# Fitting an antibody to a Rikenellaceae acetyltransferase

A helical glutamate, met by a serine and a histidine of the starting antibody, lies among the charged and hydrophobic residues of this site. The target is a putative acetyltransferase from Rikenellaceae, possibly just one domain of it. All structures and binding effects here are computed, and none has been tested experimentally.

Target sequence: MIERLESPAPAELDALTALWEGSVRATHDFLAPEDIAFFRRMVREEALSGVEELYVIRDSENRFAAFAGIEAGNLEMLFVAPGKRGKGLGRELVEYLVAHRGVRRVDVNEQNAQATGFYARMGFRVVSRSDTDPSGRPYPILHLSL

Starting antibody Fv: VH: EVQLQQSGPELVQPGASVKISCKTSGYFVNMLSIHWVKQSHGKSLEWIGGIHQLYDRISYKQSFKDKATLTVDKSSSTAYMELNSLTSEDSAVYYCATLGLDYWGQGTLVTVSA VL: DILLTQSPAILSVSPGERVSFSCRASQSVYKELHWFQQRINGSPRLLIEYASTLESGIPSRFSGSGSGTDFTLTINSVESEDIADYYCQQSLNKVLTFGSGTKLEIK

Modelled complex:
């Protein structure tokens, strides 16, 4: 069941941040460990609390299994808990958001082959590329659109 | 290490405007929110507003909505706050801060002389 | 807006004494409460984040406790370099607010 979190409580922010960290450590081997630590603070303090729309999927034990964030029609975040990957949760979120929330764009690290393949299978295509991420670090970004 | 360097002191006449700069350097500075805080002599700290750089949104405390204008130039990693229609009530030290309020600039003294 | 009330306004203590600063919120802020030190002519400096987490580089004589509406900053053995104003600040919502501060003086 996909649920929108309107104003996540501090404990929910902590849990979503932990989900993000687990997912990134499992899927973003190209990121330096110190960058992951700094991104964790940014995710908790900036990204999750500030994003326009935040959607979650909970498992049978009511724990967060996946989440997605939307800003101005752009899919800003999509993360699945490490133990919940391969179960179609990411597809379920993207399909719902495309169909019901008008999502048409997503940005993805070029070095993240799993994510780029996933979005390609969902019908997204590369429309442009940035040589660095928004902070100026050497993490190229592919800009994808339907 | 994130660092914030503010422009120097300003002595201005009532009714004028002033624009204070805050140059950021260090880890991921172009993705961090930049906040502005006022401290009048002998008084507490008061949040003015902030620029959420990640989502390109600006928010103001209601009392500063018509007083302050916040901007950022990401190419130079420099945030600006412009204060308009200055009165003696605007005389204060103004700080910029980032990553919430974890890192602070050195402050900019604005003195509005009669 | 969430009001933060600090008491007392002034604490006067001798070197080596234990001192505690109080901050009360007008509504629960959970653990979203932070403590700052400001020395004369200096910028605010983060001491404690999220009620009890000591910032890197801050002496271990500083500690924080509390949750919800009542929070305490403690210095277990005051040193002369601790002469400063101390502020609490909440980050639960987007409108950030500060307490009025407590001035620490050494007798």
């Amino acid at each position: 069941m996909i649920e929108r979190l309107e104003s996540p409580a501090p404990a929910e922010l902590d849990a979503l941040t932990a989900l993000w960290e687990g997912s990134v450590r499992a899927t973003h081997d190209f990121l330096a460990p110190e960058d992951i630590a700094f991104f964790r603070r940014m995710v908790r303090e900036e990204a999750l609390s500030g994003v326009e729309e935040l959607y979650v999927i909970r498992d049978s034990e009511n724990r967060f299994a996946a989440f997605a964030g939307i800003e101005a029609g752009n899919l800003e975040m999509l993360f699945v808990a490490p133990g919940k990957r391969g179960k179609g949760l990411g597809r379920e979120l993207v399909e719902y958001l495309v169909a019901h929330r008008g999502v048409r764009r997503v940005d993805v690290n070029e070095q993240n082959a799993q994510a780029t393949g996933f979005y390609a299978r969902m019908g997204f295509r590369v429309v442009s590329r940035s040589d660095t991420d928004p902070s100026g670090r050497p993490y190229p970004i592919l800009h994808l659109s339907l | 290490e994130v660092q914030l360097q503010q422009s120097g002191p300003e002595l201005v006449q009532p009714g004028a405007s002033v624009k204070i700069s805050c140059k950021t350097s260090g880890y991921f500075v172009n993705m961090l929110s930049i906040h502005w805080v006022k401290q009048s002599h002998g008084k507490s700290l008061e949040w003015i507003g902030g620029i959420h750089q990640l989502y390109d949104r600006i928010s103001y405390k209601q009392s500063f909505k018509d007083k302050a204008t916040l901007t950022v130039d990401k190419s130079s990693s420099t945030a600006y706050m412009e204060l308009n229609s200055l009165t003696s009530e605007d005389s204060a030290v103004y700080y910029c801060a980032t990553l919430g309020l974890d890192y602070w600039g050195q402050g900019t003294l604005v003195t509005v002389s009669a | 807006d969430i009001l933060l009330t600090q008491s007392p306004a002034i604490l006067s203590v001798s070197p080596g004494e234990r001192v505690s600063f109080s901050c009360r919120a007008s509504q629960s802020v959970y653990k979203e409460l932070h403590w700052f030190q400001q020395r004369i002519n200096g910028s605010p400096r983060l001491l404690i984040e999220y009620a009890s987490t000591l910032e890197s580089g801050i002496p271990s004589r500083f500690s924080g406790s509390g949750s919800g509406t009542d929070f305490t900053l403690t210095i277990n053995s005051v040193e002369s370099e601790d002469i400063a104003d101390y502020y609490c600040q909440q980050s639960l919502n987007k409108v950030l607010t500060f307490g009025s501060g407590t001035k620490l003086e050494i007798k």

Antibody residues carry HC (heavy chain) or LC (light chain), and unprefixed residues belong to the target. Numbering runs sequentially along each chain. Each step is compared with the working design, the best so far.

## 1. HC Y55F

HC Tyr55, in CDR-H2, rests against Ala47, Gly50, Val51, Glu71 and Glu76 and hydrogen-bonds to the Ala47 backbone. Removing its hydroxyl is predicted to improve binding, and the edit enters the working design.

Phenylalanine keeps the packing without the hydrogen bond, while HC Leu54 gains contact with Glu46. The hydroxyl's bond may not have repaid the cost of shedding water.

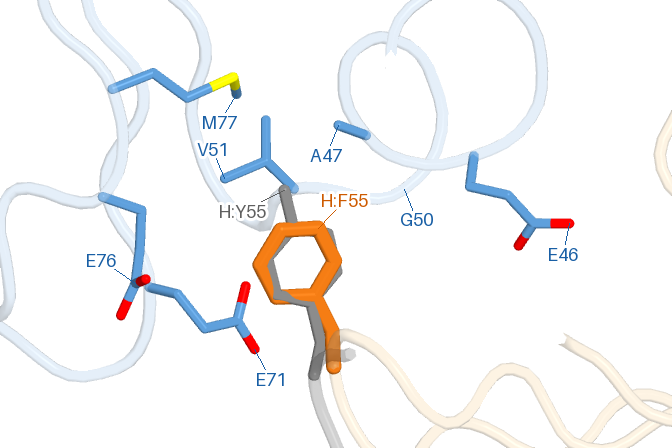
HC Y55F near Ala47, Val51 and Glu71, with the old side chain gray, the new one orange and target residues blue. Each close-up shows one of several predicted models, with close polar atoms joined by dashes; the text follows the consensus of the predictions, so the two can differ.

## 2. HC S33R

HC Ser33, in CDR-H1, hydrogen-bonds to Glu46. With arginine here, predicted affinity is far lower, so serine stays.

Arginine forms a salt bridge with Glu46, but HC Leu54 and HC Leu99 lose their packing on that residue, and HC Leu54 also leaves Ala47. The long side chain probably crowds its neighbors, outweighing the charge match.

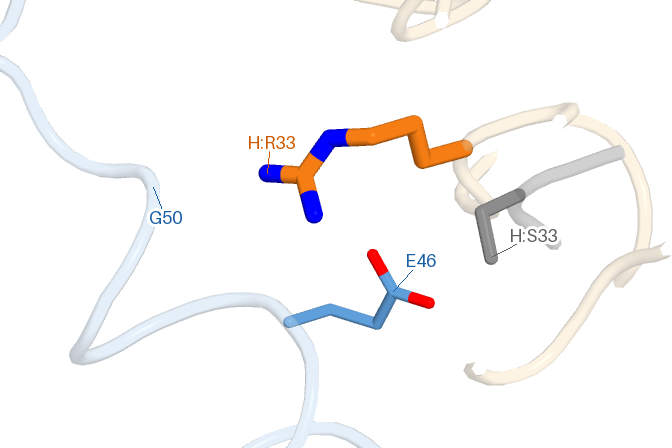
HC S33R beside Glu46 and Gly50.

## 3. HC L99I

HC Leu99, in CDR-H3, lies against Arg41 and Glu46. The isoleucine variant ranks about level and is not kept.

It additionally touches Met42 and Glu45, but rearranging a hydrocarbon apparently offers little on this largely charged surface.

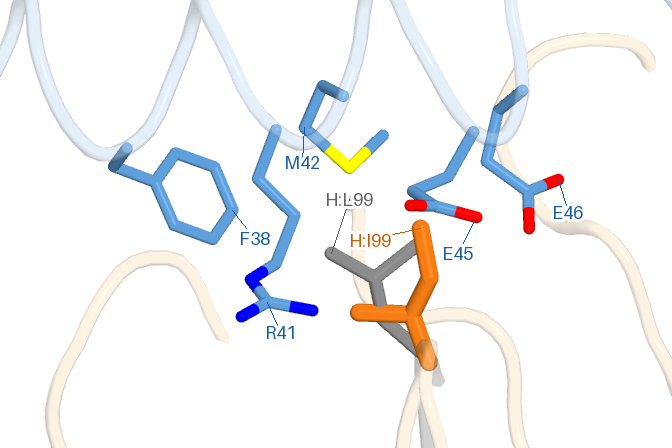
HC L99I among Arg41, Met42, Glu45 and Glu46.

## 4. HC R57K + HC L99T

HC Arg57, in CDR-H2, hydrogen-bonds to the Gly50 backbone and pairs with Glu71, while HC Leu99 contacts Arg41 and Glu46. The double variant is expected to be a stronger binder, and both edits carry forward.

Lysine preserves arginine's interactions. Threonine packs against Glu45 and Glu46 and hydrogen-bonds to the latter. A small polar partner plausibly suits that carboxylate, although HC Tyr27 also gains contacts with Asp35 and Phe38, and neither edit can be credited alone.

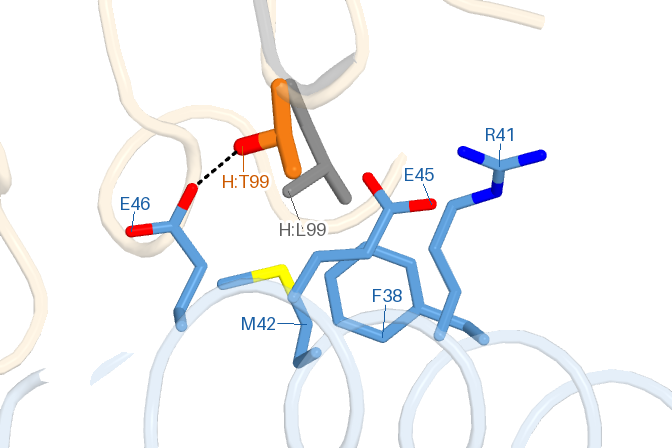
HC L99T near Met42, Glu45 and Glu46.

## 5. HC L32S

HC Leu32, in CDR-H1, leans on Phe38. Serine is predicted to impair binding, and leucine is retained.

The serine only grazes Met42, and HC Met31 loses Phe38 as well. The likely cost is reduced hydrophobic cover for that ring.

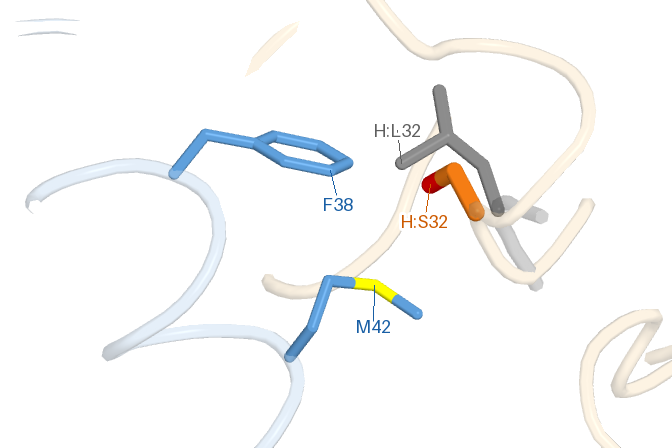
HC L32S beside Phe38 and Met42.

## 6. HC F28W + HC T99L + LC E32R

HC Phe28 nestles among Asp35, Phe38, Phe39, Ser135 and Arg137. HC Thr99 hydrogen-bonds to Glu46, and LC Glu32, in CDR-L1, touches Pro10 and pairs with Arg44. The combination ranks far lower and is discarded.

Tryptophan extends to Asp133 and Tyr139, but leucine makes no stable contact. The arginine turns to Ser7 and Pro8, and the light chain's contacts around Pro10 rearrange. Losing the threonine's hydrogen bond and reversing a charge facing Arg44 are both plausible causes.

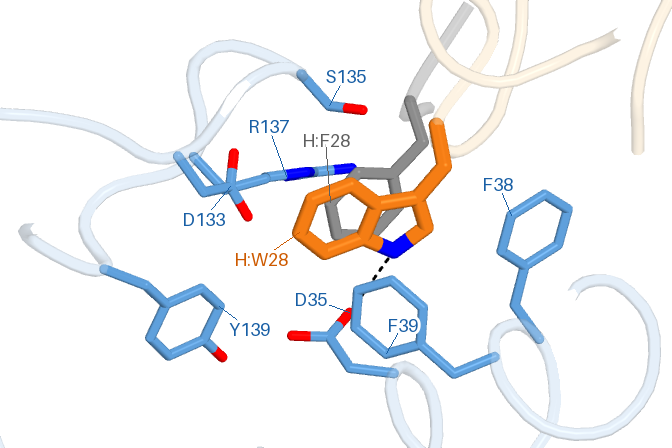
HC F28W with Asp35, Phe38, Phe39, Arg137 and Tyr139.

## 7. HC V29L + HC H52Y + HC D102W

HC Val29 has no lasting target contact, HC His52 hydrogen-bonds to Glu46, and HC Asp102, in CDR-H3, forms a salt bridge with Arg41. Predicted affinity is higher, and all three edits join the working design.

Leucine merely brushes Ser135, tyrosine packs against Glu46, and tryptophan covers Arg41, Met42 and Glu45. Meanwhile, LC Glu55 takes up a salt bridge to Arg41. Adding a broad ring while that charge stays paired may explain the gain, but the edits are not separated.

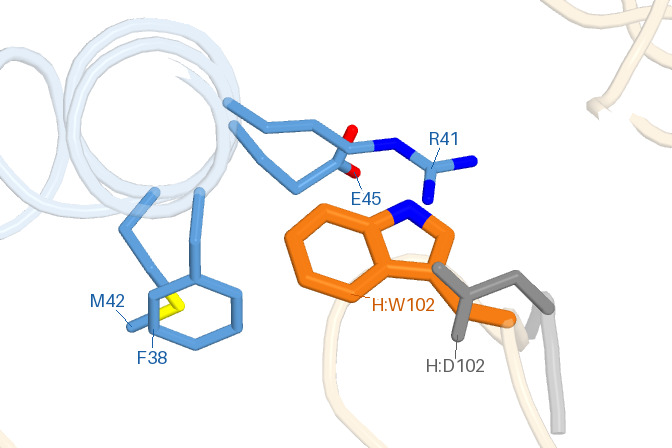
HC D102W with Phe38, Arg41, Met42 and Glu45.

## 8. HC Y27R + HC F55I + LC E55L

HC Tyr27 now only skims Arg137, HC Phe55 covers the patch around Val51, and LC Glu55 pairs with Arg41. This variant is expected to be a much weaker binder and is set aside.

Arginine pairs with Asp35 but approaches the like-charged Arg137. Isoleucine misses Glu71, HC Lys57 loses its salt bridge there, and leucine leaves Arg41. These lost charge pairs may matter, though the blame cannot be apportioned.

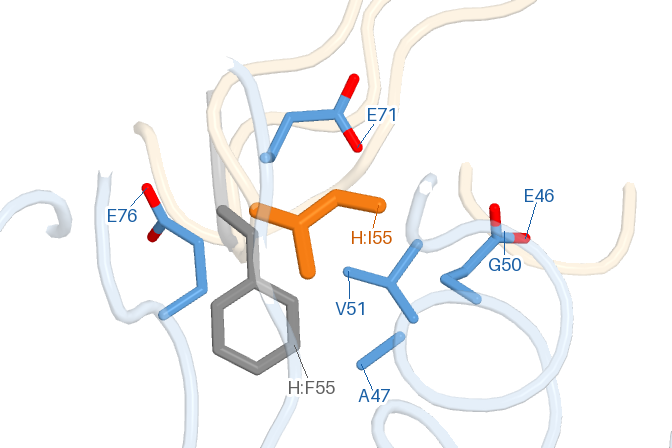
HC F55I near Ala47, Val51, Glu71 and Glu76, with the old binder superimposed on the new pose.

## 9. HC F28W

HC Phe28 sits against Phe38, Phe39, Ser135 and Arg137. Tryptophan alone leaves predicted affinity essentially unchanged, so phenylalanine remains.

The larger ring keeps those contacts and adds Asp35. Either aromatic seems to fit, which suggests that the other edits drove the drop in step 6.

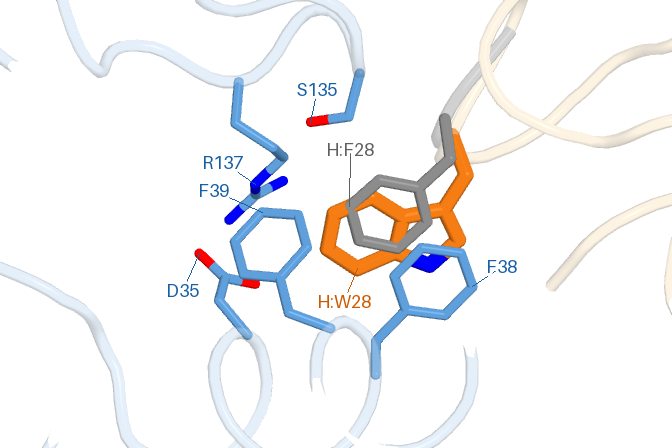
HC F28W among Asp35, Phe38, Phe39, Ser135 and Arg137.

## 10. HC T99A + LC E32D

HC Thr99 touches Met42 and Glu45 and hydrogen-bonds to Glu46, while LC Glu32 contacts Pro10 and Arg44. Shortening both is predicted to impair binding severely, and neither edit is kept.

Alanine retains only packing on Glu46. Aspartate still pairs with Arg44 but misses Pro10. As in step 6, these positions change together, so either loss could be responsible.

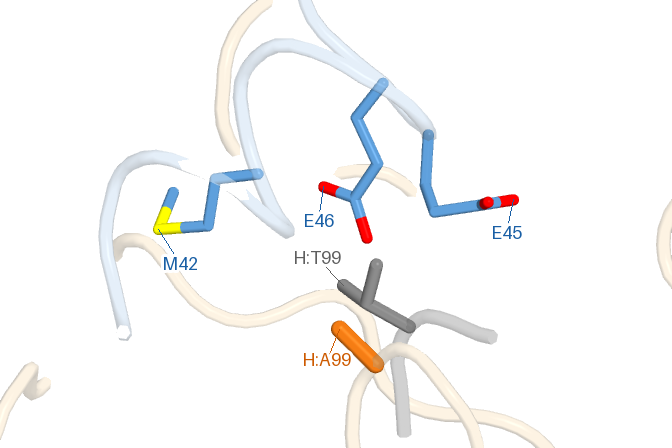
HC T99A beside Met42, Glu45 and Glu46.

## 11. HC F55D

HC Phe55 spans Ala47, Gly50, Val51, Glu71 and Glu76. The aspartate variant ranks lower, leaving the working design unchanged.

The ring's packing disappears, and a negative charge lands near Glu71. Together with step 1, this suggests a preference for an uncharged, hydrophobic ring.

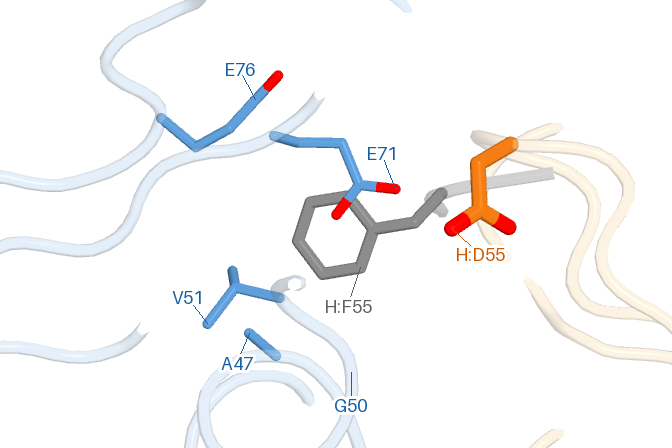
HC F55D near Ala47, Val51, Glu71 and Glu76.

## 12. HC Y27R + LC Y30I

HC Tyr27 lightly contacts Arg137, and LC Tyr30, in CDR-L1, rests on Pro10. Predicted affinity is about the same, and the pair is not adopted.

Isoleucine maintains the Pro10 contact. Arginine again pairs with Asp35 close to Arg137, so attraction and repulsion may cancel. This makes it a less likely cause of the drop in step 8.

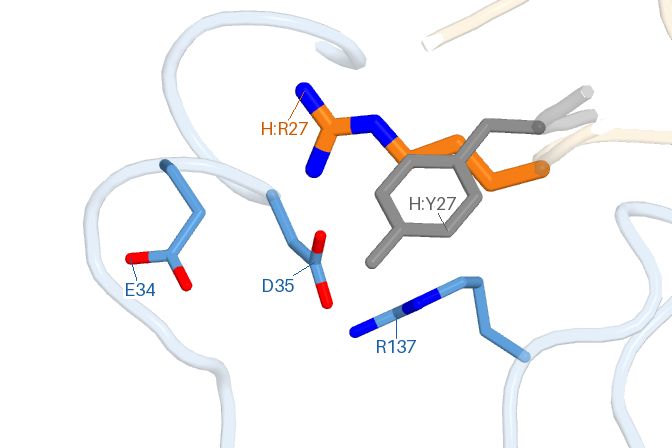
HC Y27R with Glu34, Asp35 and Arg137.

## 13. LC Y30K

LC Tyr30 packs against Pro10. With lysine in its place, the antibody is expected to be a far weaker binder, so tyrosine stays.

Lysine finds no stable partner, and the salt bridge from LC Glu32 to Arg44 disappears. Since isoleucine was tolerated in step 12, the need is probably for nonpolar surface against the proline, aromatic or otherwise.

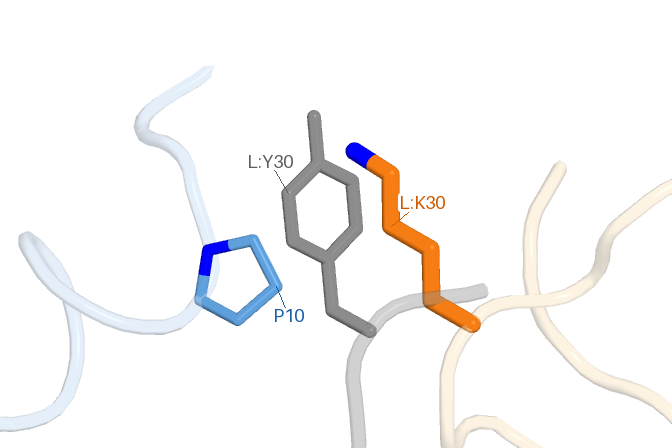
LC Y30K beside Pro10.

## 14. HC L29W + HC G100P

HC Leu29 just reaches Ser135, and HC Gly100, in CDR-H3, scarcely meets Glu45. The variant ranks on a par with the working design and is not carried forward.

Tryptophan makes no persistent contact. Proline packs against Arg41, Met42, Glu45 and Glu46, but HC Tyr52 and HC Thr99 give up packing on the same helix. The gains and losses appear to balance.

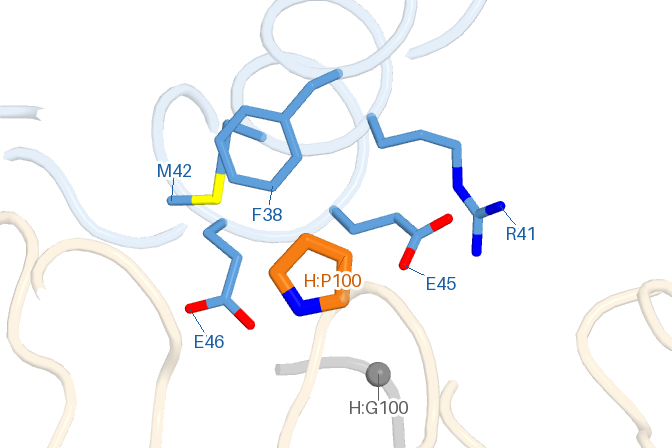
HC G100P among Arg41, Met42, Glu45 and Glu46.

## The final design

The best design is the one from step 7, carrying HC V29L + HC H52Y + HC Y55F + HC R57K + HC L99T + HC D102W. It ranks far higher than the start, and its interface is predicted with confidence.

Final sequence: VH: EVQLQQSGPELVQPGASVKISCKTSGYFLNMLSIHWVKQSHGKSLEWIGGIYQLFDKISYKQSFKDKATLTVDKSSSTAYMELNSLTSEDSAVYYCATTGLWYWGQGTLVTVSA VL: DILLTQSPAILSVSPGERVSFSCRASQSVYKELHWFQQRINGSPRLLIEYASTLESGIPSRFSGSGSGTDFTLTINSVESEDIADYYCQQSLNKVLTFGSGTKLEIK

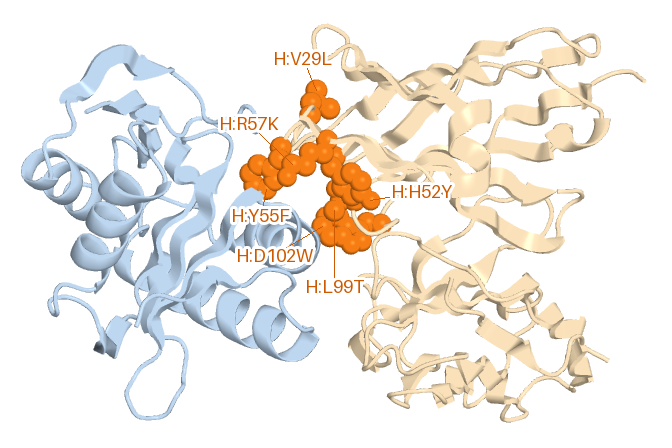
The final complex, with the target pale blue, the binder pale orange and side chains that differ from the start as orange spheres.

## What this target wants

The predictions favor small hydrogen-bonding partners for Glu46: HC Ser33 and probably HC Thr99. They also favor hydrophobic cover, with an aromatic at HC 28 against Phe38 and Phe39, HC Leu32 on Phe38, HC Phe55 over Ala47 and Val51, and tyrosine or isoleucine at LC 30 on Pro10.

The best model also places HC Tyr52 against Glu46 and HC Trp102 over Arg41, Met42 and Glu45. It pairs HC Lys57 with Glu71, LC Glu32 with Arg44, and LC Glu49 and LC Glu55 with Arg41. The individual worth of these contacts is less certain, because none was varied alone.

The models disfavor arginine at HC 33, serine at HC 32, aspartate at HC 55 and lysine at LC 30. Extra contacts or a new salt bridge bring no assured predicted gain, especially when they displace a neighbor's packing.